# Designing a helical minibinder against a Malvaceae EF-hand protein

The target is an EF-hand domain-containing protein from the mallow family, Malvaceae, and the sequence may cover just one domain. The site is a short loop and nearby helices, where aromatic side chains sit among arginines.

Target sequence: MLCFNHSSPKSISSTCRRKTPGPVPITEAQLKATFKSFDVNKDGRLSKEELRNAFASLGAYIPRWRASRGLSLADGNGDGYVSDDELDDLVKYAMKYGYTIG

Starting binder, 70 residues: SLPNMSLEEIVDRIDRIIDRIVEIIKRLMRENAGNPRAMRLIRRMMRLLERIADRLAREIERLRRLERAQ

In silico complex, binder last:
């Protein structure tokens, strides 16, 4: 079942779910976007719990440890959050675990 | 060579050790995928690792707070 067409009045959607041929390595930009997507209250920063959820979604076996470690490395002012301008350090930490998308 | 390690150097070493343990457990899962008895033990090992890592994270945070209070 590779394609579903929903009967829409005017739009013909070829919203076939395209399966990639297998998981591919996540890029830094994609990983950053993934972390930003877990800022669900849109306050421009990530809590430890949001980081844990992000690492769990990436497939981490120990997401609480990864979040705690990532927070420690990226939270420059020690307030318990990773702001948007601190995300690059978090991304560098996470890149070494070989996460994939697809 | 320096005999003293900062807290962050210790945490880095712990992180690398945990990474190695995770990779060992992942390898055991692959090698034992067809053995339900072994898989139950391996999953138990992963849950134990998660509990230990959670405890370590809390203790490291306590030690960081103590350093900041000085």
């Amino acid at each position: 079942m590779l394609c579903f067409n929903h009967s829409s009045p005017k739009s013909i959607s070829s919203t076939c779910r395209r399966k990639t041929p297998g998981p591919v390595p996540i890029t830094e930009a994609q990983l950053k976007a993934t972390f930003k997507s877990f800022d669900v209250n849109k306050d421009g920063r990530l809590s430890k719990e949001e980081l844990r959820n992000a690492f769990a979604s990436l497939g981490a076996y120990i997401p609480r440890w990864r979040a705690s470690r990532g927070l420690s490395l990226a939270d420059g002012n020690g307030d318990g959050y990773v702001s948007d301008d601190e995300l690059d350090d978090l991304v560098k930490y996470a890149m070494k675990y070989g996460y994939t998308i697809g | 060579s320096l005999p003293n390690m900062s807290l962050e150097e210790i945490v880095d070493r712990i992180d690398r050790i945990i990474d190695r343990i995770v990779e060992i457990i992942k390898r055991l899962m692959r090698e034992n995928a067809g053995n339900p008895r072994a898989m139950r033990l391996i999953r138990r090992m992963m849950r134990l690792l998660e509990r230990i890592a959670d405890r370590l994270a809390r203790e490291i945070e306590r030690l960081r707070r103590l350093e900041r209070a000085q």

The binder starts with its two helices around the target's W65. Helix 1 also offers acidic residues to the target's R66 and R69, and both helices reach the target's loop residues Y61 and I62.

All structures and outcomes here are computed rather than measured, with each change in binding reflecting how a prediction model rates the interface. Every variant is built on, and compared with, the best design so far, called the baseline. Substitutions are always in the binder.

## The contact face of helix 1

The first variant is I18L, at a helix 1 isoleucine that rests on the target's W65. The modelled interface improves, and L18 enters the baseline. Leucine touches the target's I62 as well as W65, while binder V11 gains contact with W65, and binder V22 and I25 with the target's Y61. Although helix 2 gives up some packing, branching farther from the backbone seems to let this side chain bridge the target's loop and tryptophan.

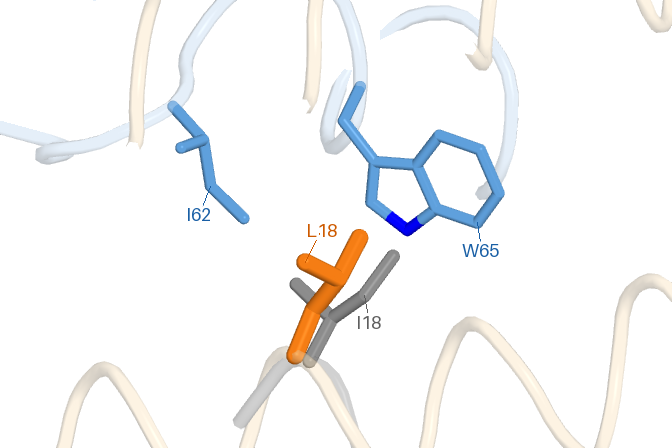
Binder I18L beside the target's I62 and W65, with the old side chain gray, the new one orange and target residues blue. These views use one predicted model apiece and draw its polar contacts as dashes; the text goes by what most predictions agree on, which may be fewer bonds.

L18R replaces that leucine, lying against the target's I62 and W65, with arginine. The modelled interface deteriorates sharply. The model cannot place the binder with confidence, so the reason is an inference: a positive charge probably suits neither this greasy spot nor the target's nearby arginines.

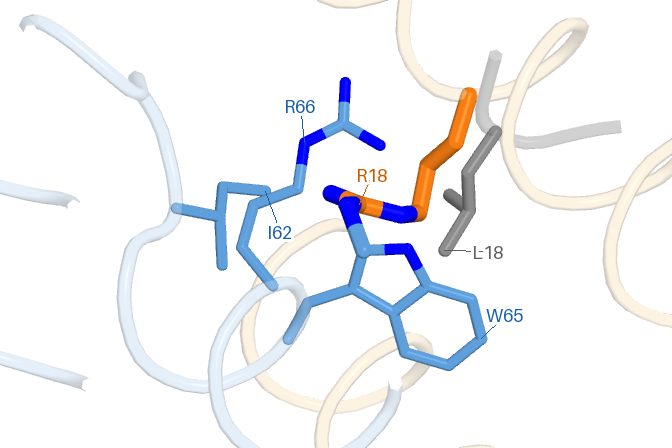
Binder L18R with the target's I62, W65 and R66.

V11I enlarges a valine that packs against the target's W65 and R69. The result is essentially unchanged, so valine stays. Isoleucine meets the same partners, and its extra carbon apparently adds nothing useful.

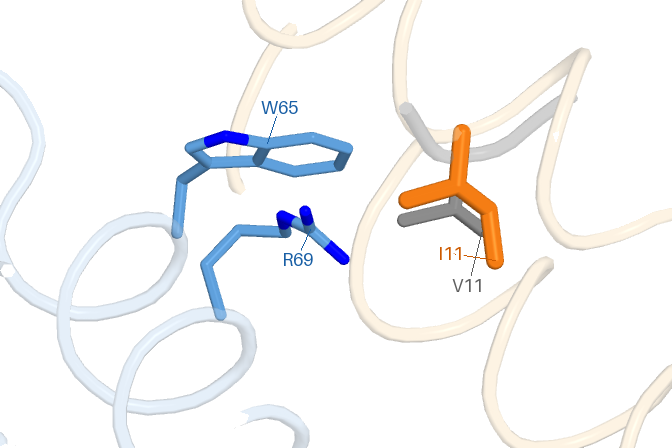
Binder V11I with the target's W65 and R69.

## Both helices along the target's loop and tryptophan

On helix 2, E50D and D54E are tried together. Binder E50 only grazes the target's Y61, I62 and P63, while D54 lies against the target's R64. With this pair, the modelled interface deteriorates badly.

The new contacts look attractive: D50 packs on the target's I62 and R64 and hydrogen bonds to the backbone of its R64 and W65, and E54 forms a salt bridge with that arginine. However, binder A53 shifts from the target's I62 to W65, and binder L56 loses W65. Disturbed hydrophobic packing may outweigh the polar gains, but neither substitution can be blamed individually.

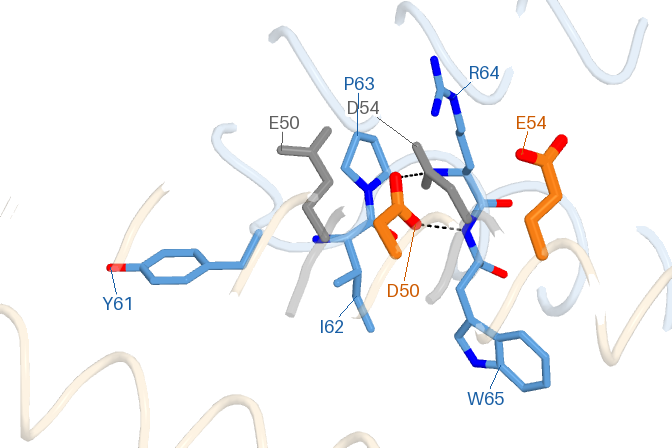
Binder E50D and D54E with the target's Y61, I62, P63, R64 and W65.

M29F changes a helix 1 methionine that leans on the target's Y61. Here the modelled interface improves, and F29 is carried forward alongside L18. The partner is still Y61, so the gain probably comes from a better fit, with a rigid aromatic ring covering the tyrosine better than a flexible chain does.

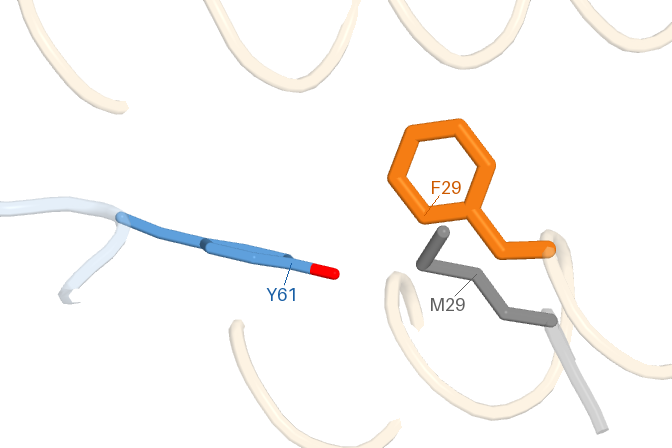
Binder M29F with the target's Y61.

D12H removes an aspartate that forms a salt bridge with the target's R69. The modelled interface holds level, and the baseline keeps D12. Histidine hardly reaches the arginine, which suggests the bridge is dispensable, perhaps because binder D15 also pairs with it.

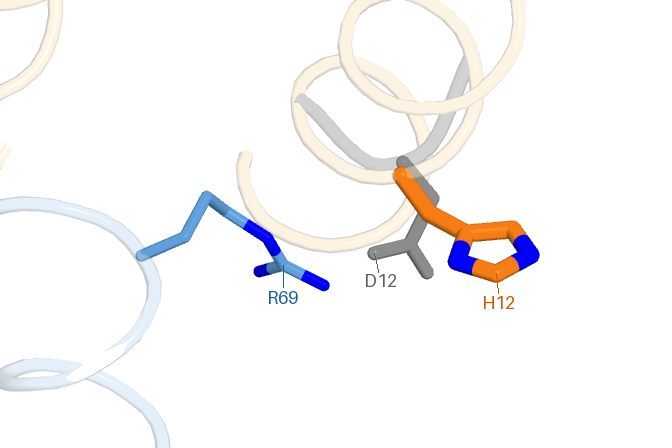
Binder D12H with the target's R69.

L18I puts isoleucine back, now with F29 present, where leucine contacts the target's I62 and W65. A large deterioration of the modelled interface follows. Isoleucine reaches only W65, binder V11 loses that tryptophan, and binder V22 loses the target's Y61. Helix 2 rearranges too, with D54 gaining a salt bridge to the target's R64. Since the two side chains are isomers, shape is the likely explanation.

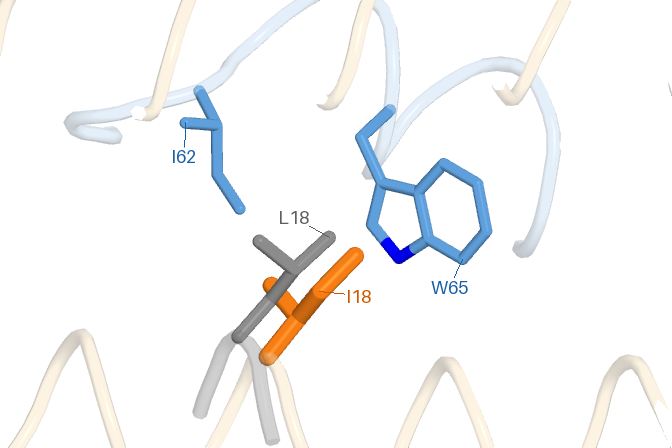
Binder L18I with the target's I62 and W65.

L56F offers a ring in place of a helix 2 leucine that touches the target's W65. The prediction hardly moves, and leucine is retained. Phenylalanine packs on the same tryptophan, so an aromatic neighbour does not automatically reward another ring.

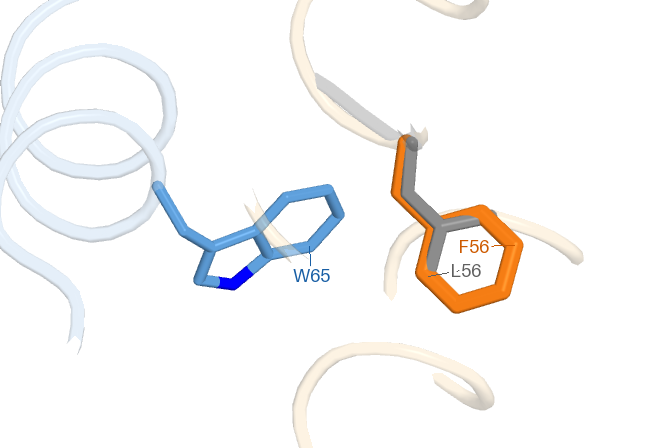
Binder L56F with the target's W65.

The next variant combines E50M and A57K. Binder E50 skims the target's loop, and A57 sits against the target's R64 and W65. Together they make the modelled interface deteriorate.

M50 still barely meets the loop, while K57 keeps alanine's partners and adds the target's S68. Elsewhere, binder D15 gains hydrogen bonds to the target's Y93 and Y97, and binder D19 loses its bond to Y97. Removing an acid and adding a base plausibly works against this positively charged site, though the two effects are not separated.

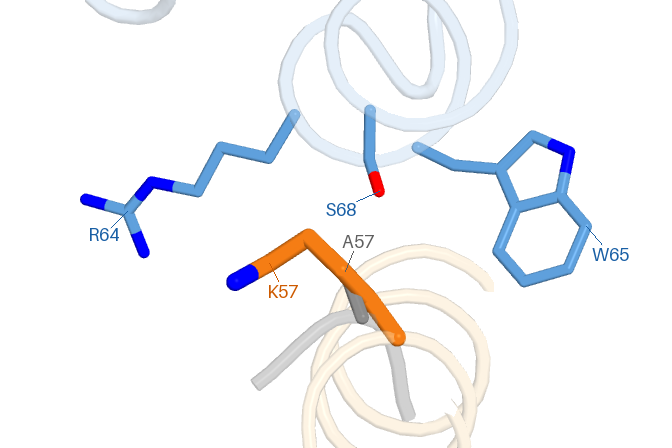
Binder A57K with the target's R64, W65 and S68.

L18A trims the leucine spanning the target's I62 and W65 to a methyl group. The modelled interface deteriorates steeply. Alanine just brushes I62 and no longer reaches W65, probably leaving a gap. Taken with the arginine and isoleucine variants, this suggests that position 18 needs bulk, nonpolar character and leucine's shape together.

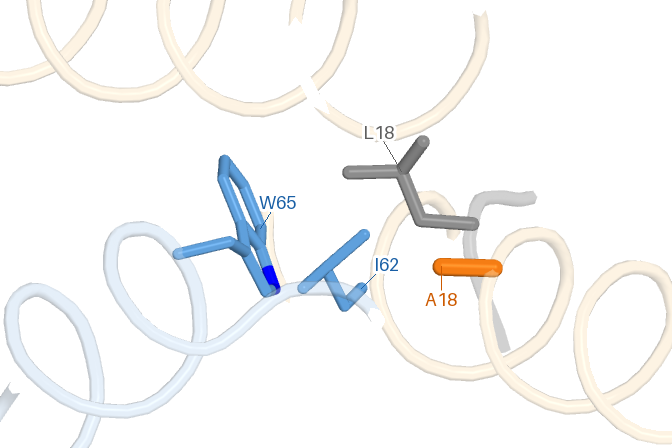
Binder L18A with the target's I62 and W65.

## Charged contacts and the area around the target's Y61

D15E and A57E come as a pair. Binder D15 hydrogen bonds to the target's W65, packs against W65 and R69, and forms salt bridges with R66 and R69. Binder A57 rests on the target's R64 and W65. The modelled interface improves, and both glutamates join L18 and F29 in the baseline.

E15 keeps the aspartate's contacts, adds hydrogen bonds to the target's Y93 and Y97, and packs on Y93. E57 forms salt bridges with the target's K48 and R64 and hydrogen bonds to its S68. Longer reach and extra negative charge are both plausible benefits, and this variant cannot apportion the credit.

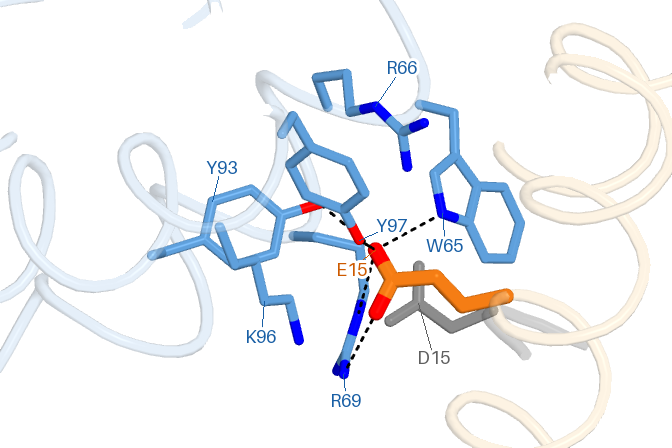
Binder D15E with the target's W65, R66, R69, Y93, K96 and Y97.

V22A shrinks a valine that packs on the target's Y61 and I62. There is no real change in the modelled interface, and valine stays. Alanine retains only a glancing contact with Y61, so neighbouring binder residues may cover the loop well enough.

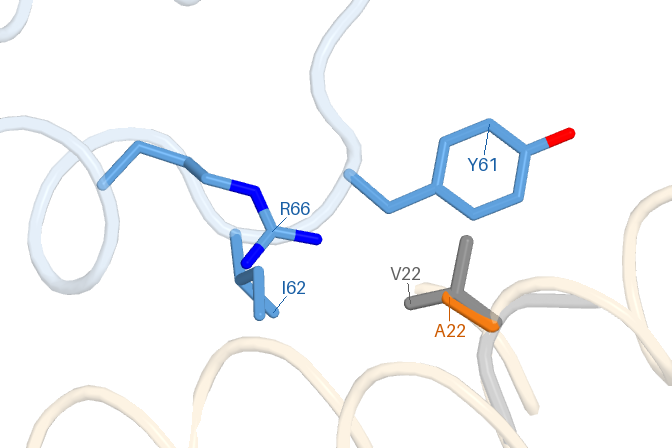
Binder V22A with the target's Y61, I62 and R66.

M46R introduces a charge where a helix 2 methionine touches the target's Y61. This variant comes out about even and is not kept. Arginine also packs on the tyrosine, perhaps using its carbon chain while its charged tip stays in solvent.

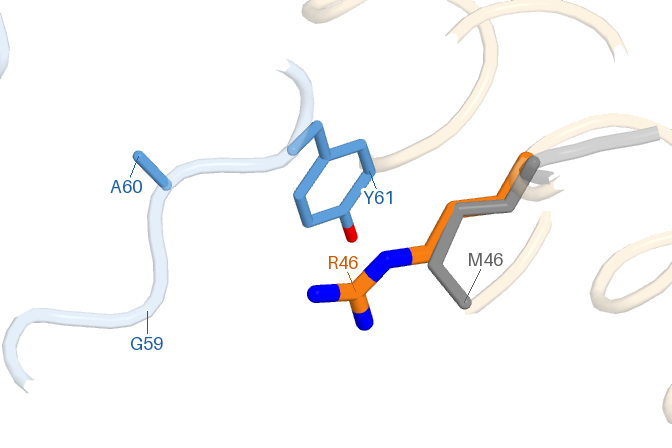
Binder M46R with the target's G59, A60 and Y61.

E50V replaces a glutamate that, in the current baseline, packs on the target's P63. The modelled interface stays much as it was, so E50 remains. Valine only skirts the target's Y61 and I62. Position 50 apparently needs no acid here, which hints that losing its charge was not the main problem when E50M accompanied A57K.

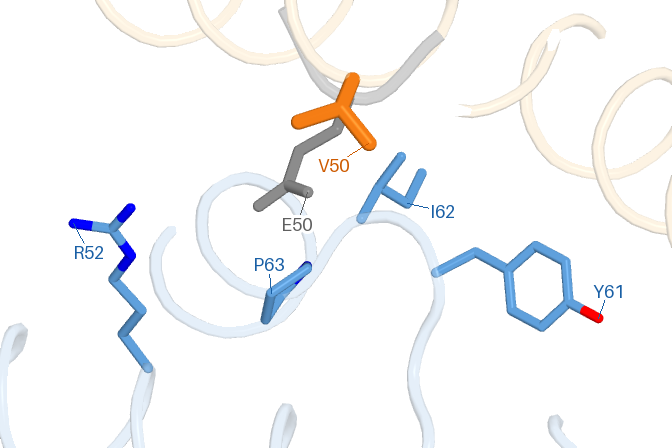
Binder E50V with the target's R52, Y61, I62 and P63.

I25R swaps a helix 1 isoleucine lying against the target's Y61 for arginine. The modelled interface deteriorates by a wide margin. R25 finds no stable partner on the target, binder F29 comes off Y61, and binder E57 loses its salt bridge to the target's R64. Such distant losses suggest that the whole binder shifts, perhaps because position 25, unlike 46, cannot accommodate a long, charged side chain.

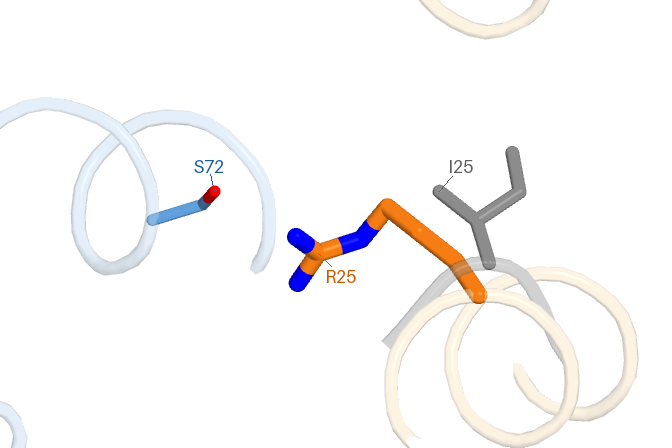
Binder I25R with the target's S72, showing the old binder superimposed on the new pose.

## Polar contacts near the target's R64 and R69

E57D shortens the glutamate that pairs with the target's K48 and R64, hydrogen bonds to S68 and packs on R64, W65 and S68. The outcome is about the same, and the baseline keeps glutamate. Aspartate preserves the salt bridges and hydrogen bond but gives up packing on W65 and S68, which seems to matter little.

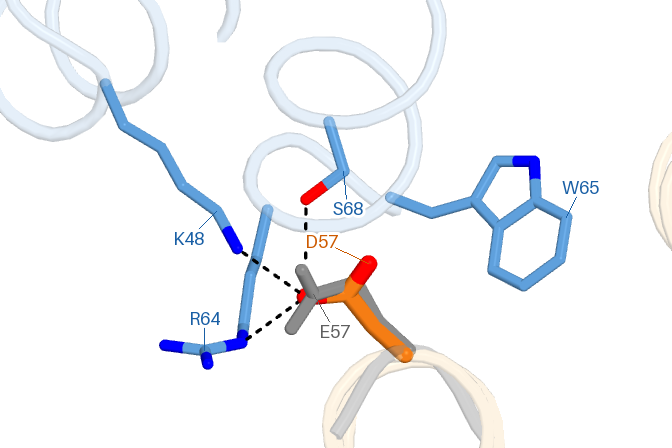
Binder E57D with the target's K48, R64, W65 and S68.

R64N concerns the binder's own R64, which hydrogen bonds to the target's S72 and sits near the like charge of the target's R69. The modelled interface neither improves nor deteriorates appreciably, and arginine stays. Asparagine makes no lasting contact. The lost bond and the relieved repulsion may cancel, or both may be minor.

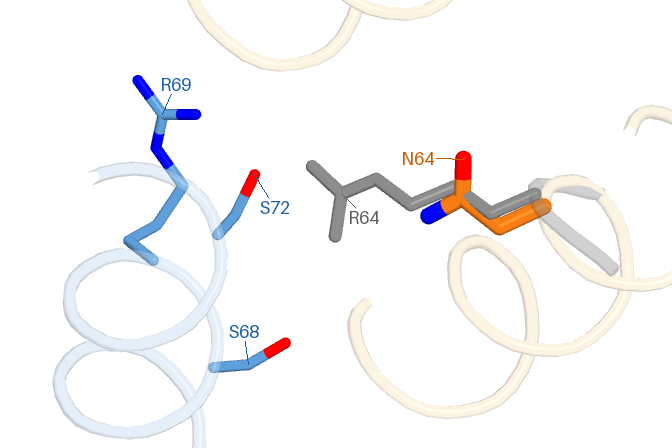
Binder R64N with the target's S68, R69 and S72.

D12N and E57A remove two acids at once: D12, paired with the target's R69, and E57, paired with the target's K48 and R64. The modelled interface is little affected, and neither substitution is adopted. N12 hydrogen bonds to R69, while A57 simply packs on the target's W65. These salt bridges therefore look optional. That points to D15E as the likelier source of the earlier joint gain, although it is never tested alone.

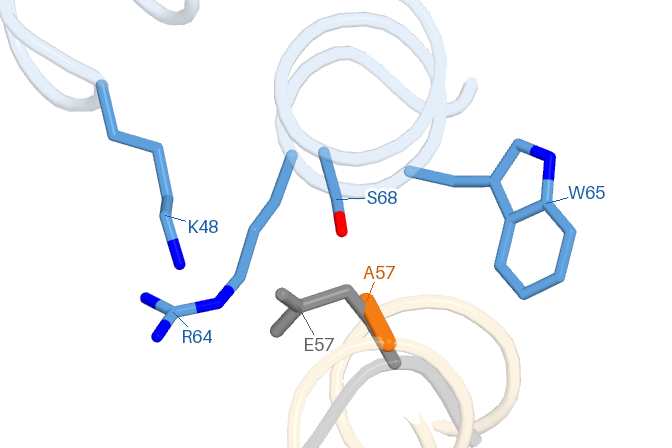
Binder E57A with the target's K48, R64, W65 and S68.

E15R reverses the charge of the glutamate that bridges the target's R66 and R69 and hydrogen bonds to its W65, Y93 and Y97. The modelled interface deteriorates severely, and no reliable pose emerges. Arginine would presumably be repelled by the target's arginines, and its side chain cannot accept the hydrogen bonds that glutamate does.

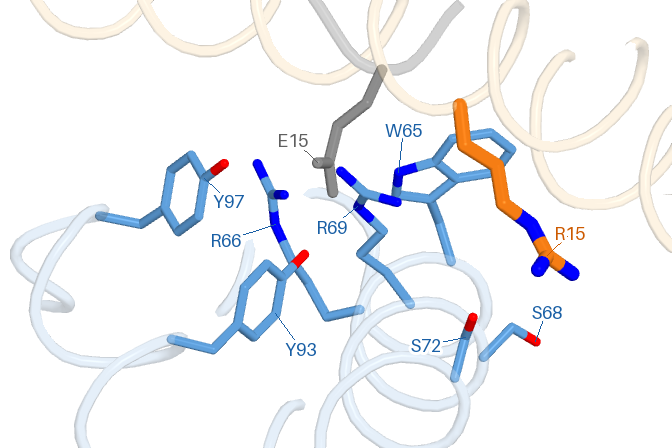
Binder E15R with the target's W65, R66, S68, R69, S72, Y93 and Y97.

## What this target wants from a binder

The best design carries D15E, I18L, M29F and A57E. Its interface is confidently modelled and predicted to be far better than the starting one.

Final binder: SLPNMSLEEIVDRIERILDRIVEIIKRLFRENAGNPRAMRLIRRMMRLLERIADRLEREIERLRRLERAQ

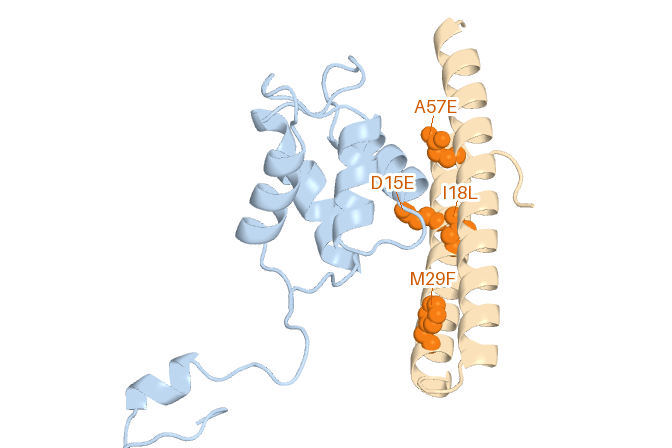
The whole final complex, with the target pale blue, the binder pale orange and side chains that differ from the start as orange spheres.

The predictions favor a binder anchored mainly through helix 1. Position 18 prefers leucine, spanning the target's I62 and W65. Position 15 prefers an acid, probably glutamate, which reaches the target's R66 and R69 along with its W65, Y93 and Y97. Against the target's Y61, the favored side chains are phenylalanine at position 29 and a hydrophobic residue such as isoleucine at 25.

The model is more permissive at binder positions 11, 12, 22, 46, 56 and 64, where the substitutions tried make little difference. Position 50 tolerates valine, and position 57 tolerates either acid or, alongside D12N, alanine.

The predictions argue against arginine at binder positions 15, 18 and 25, against alanine or isoleucine at 18, and against the pairs E50D with D54E and E50M with A57K. They do not favor trading hydrophobic packing for extra salt bridges, and instead reward a close fit over the target's Y61, I62 and W65, with a well-placed acid beside it.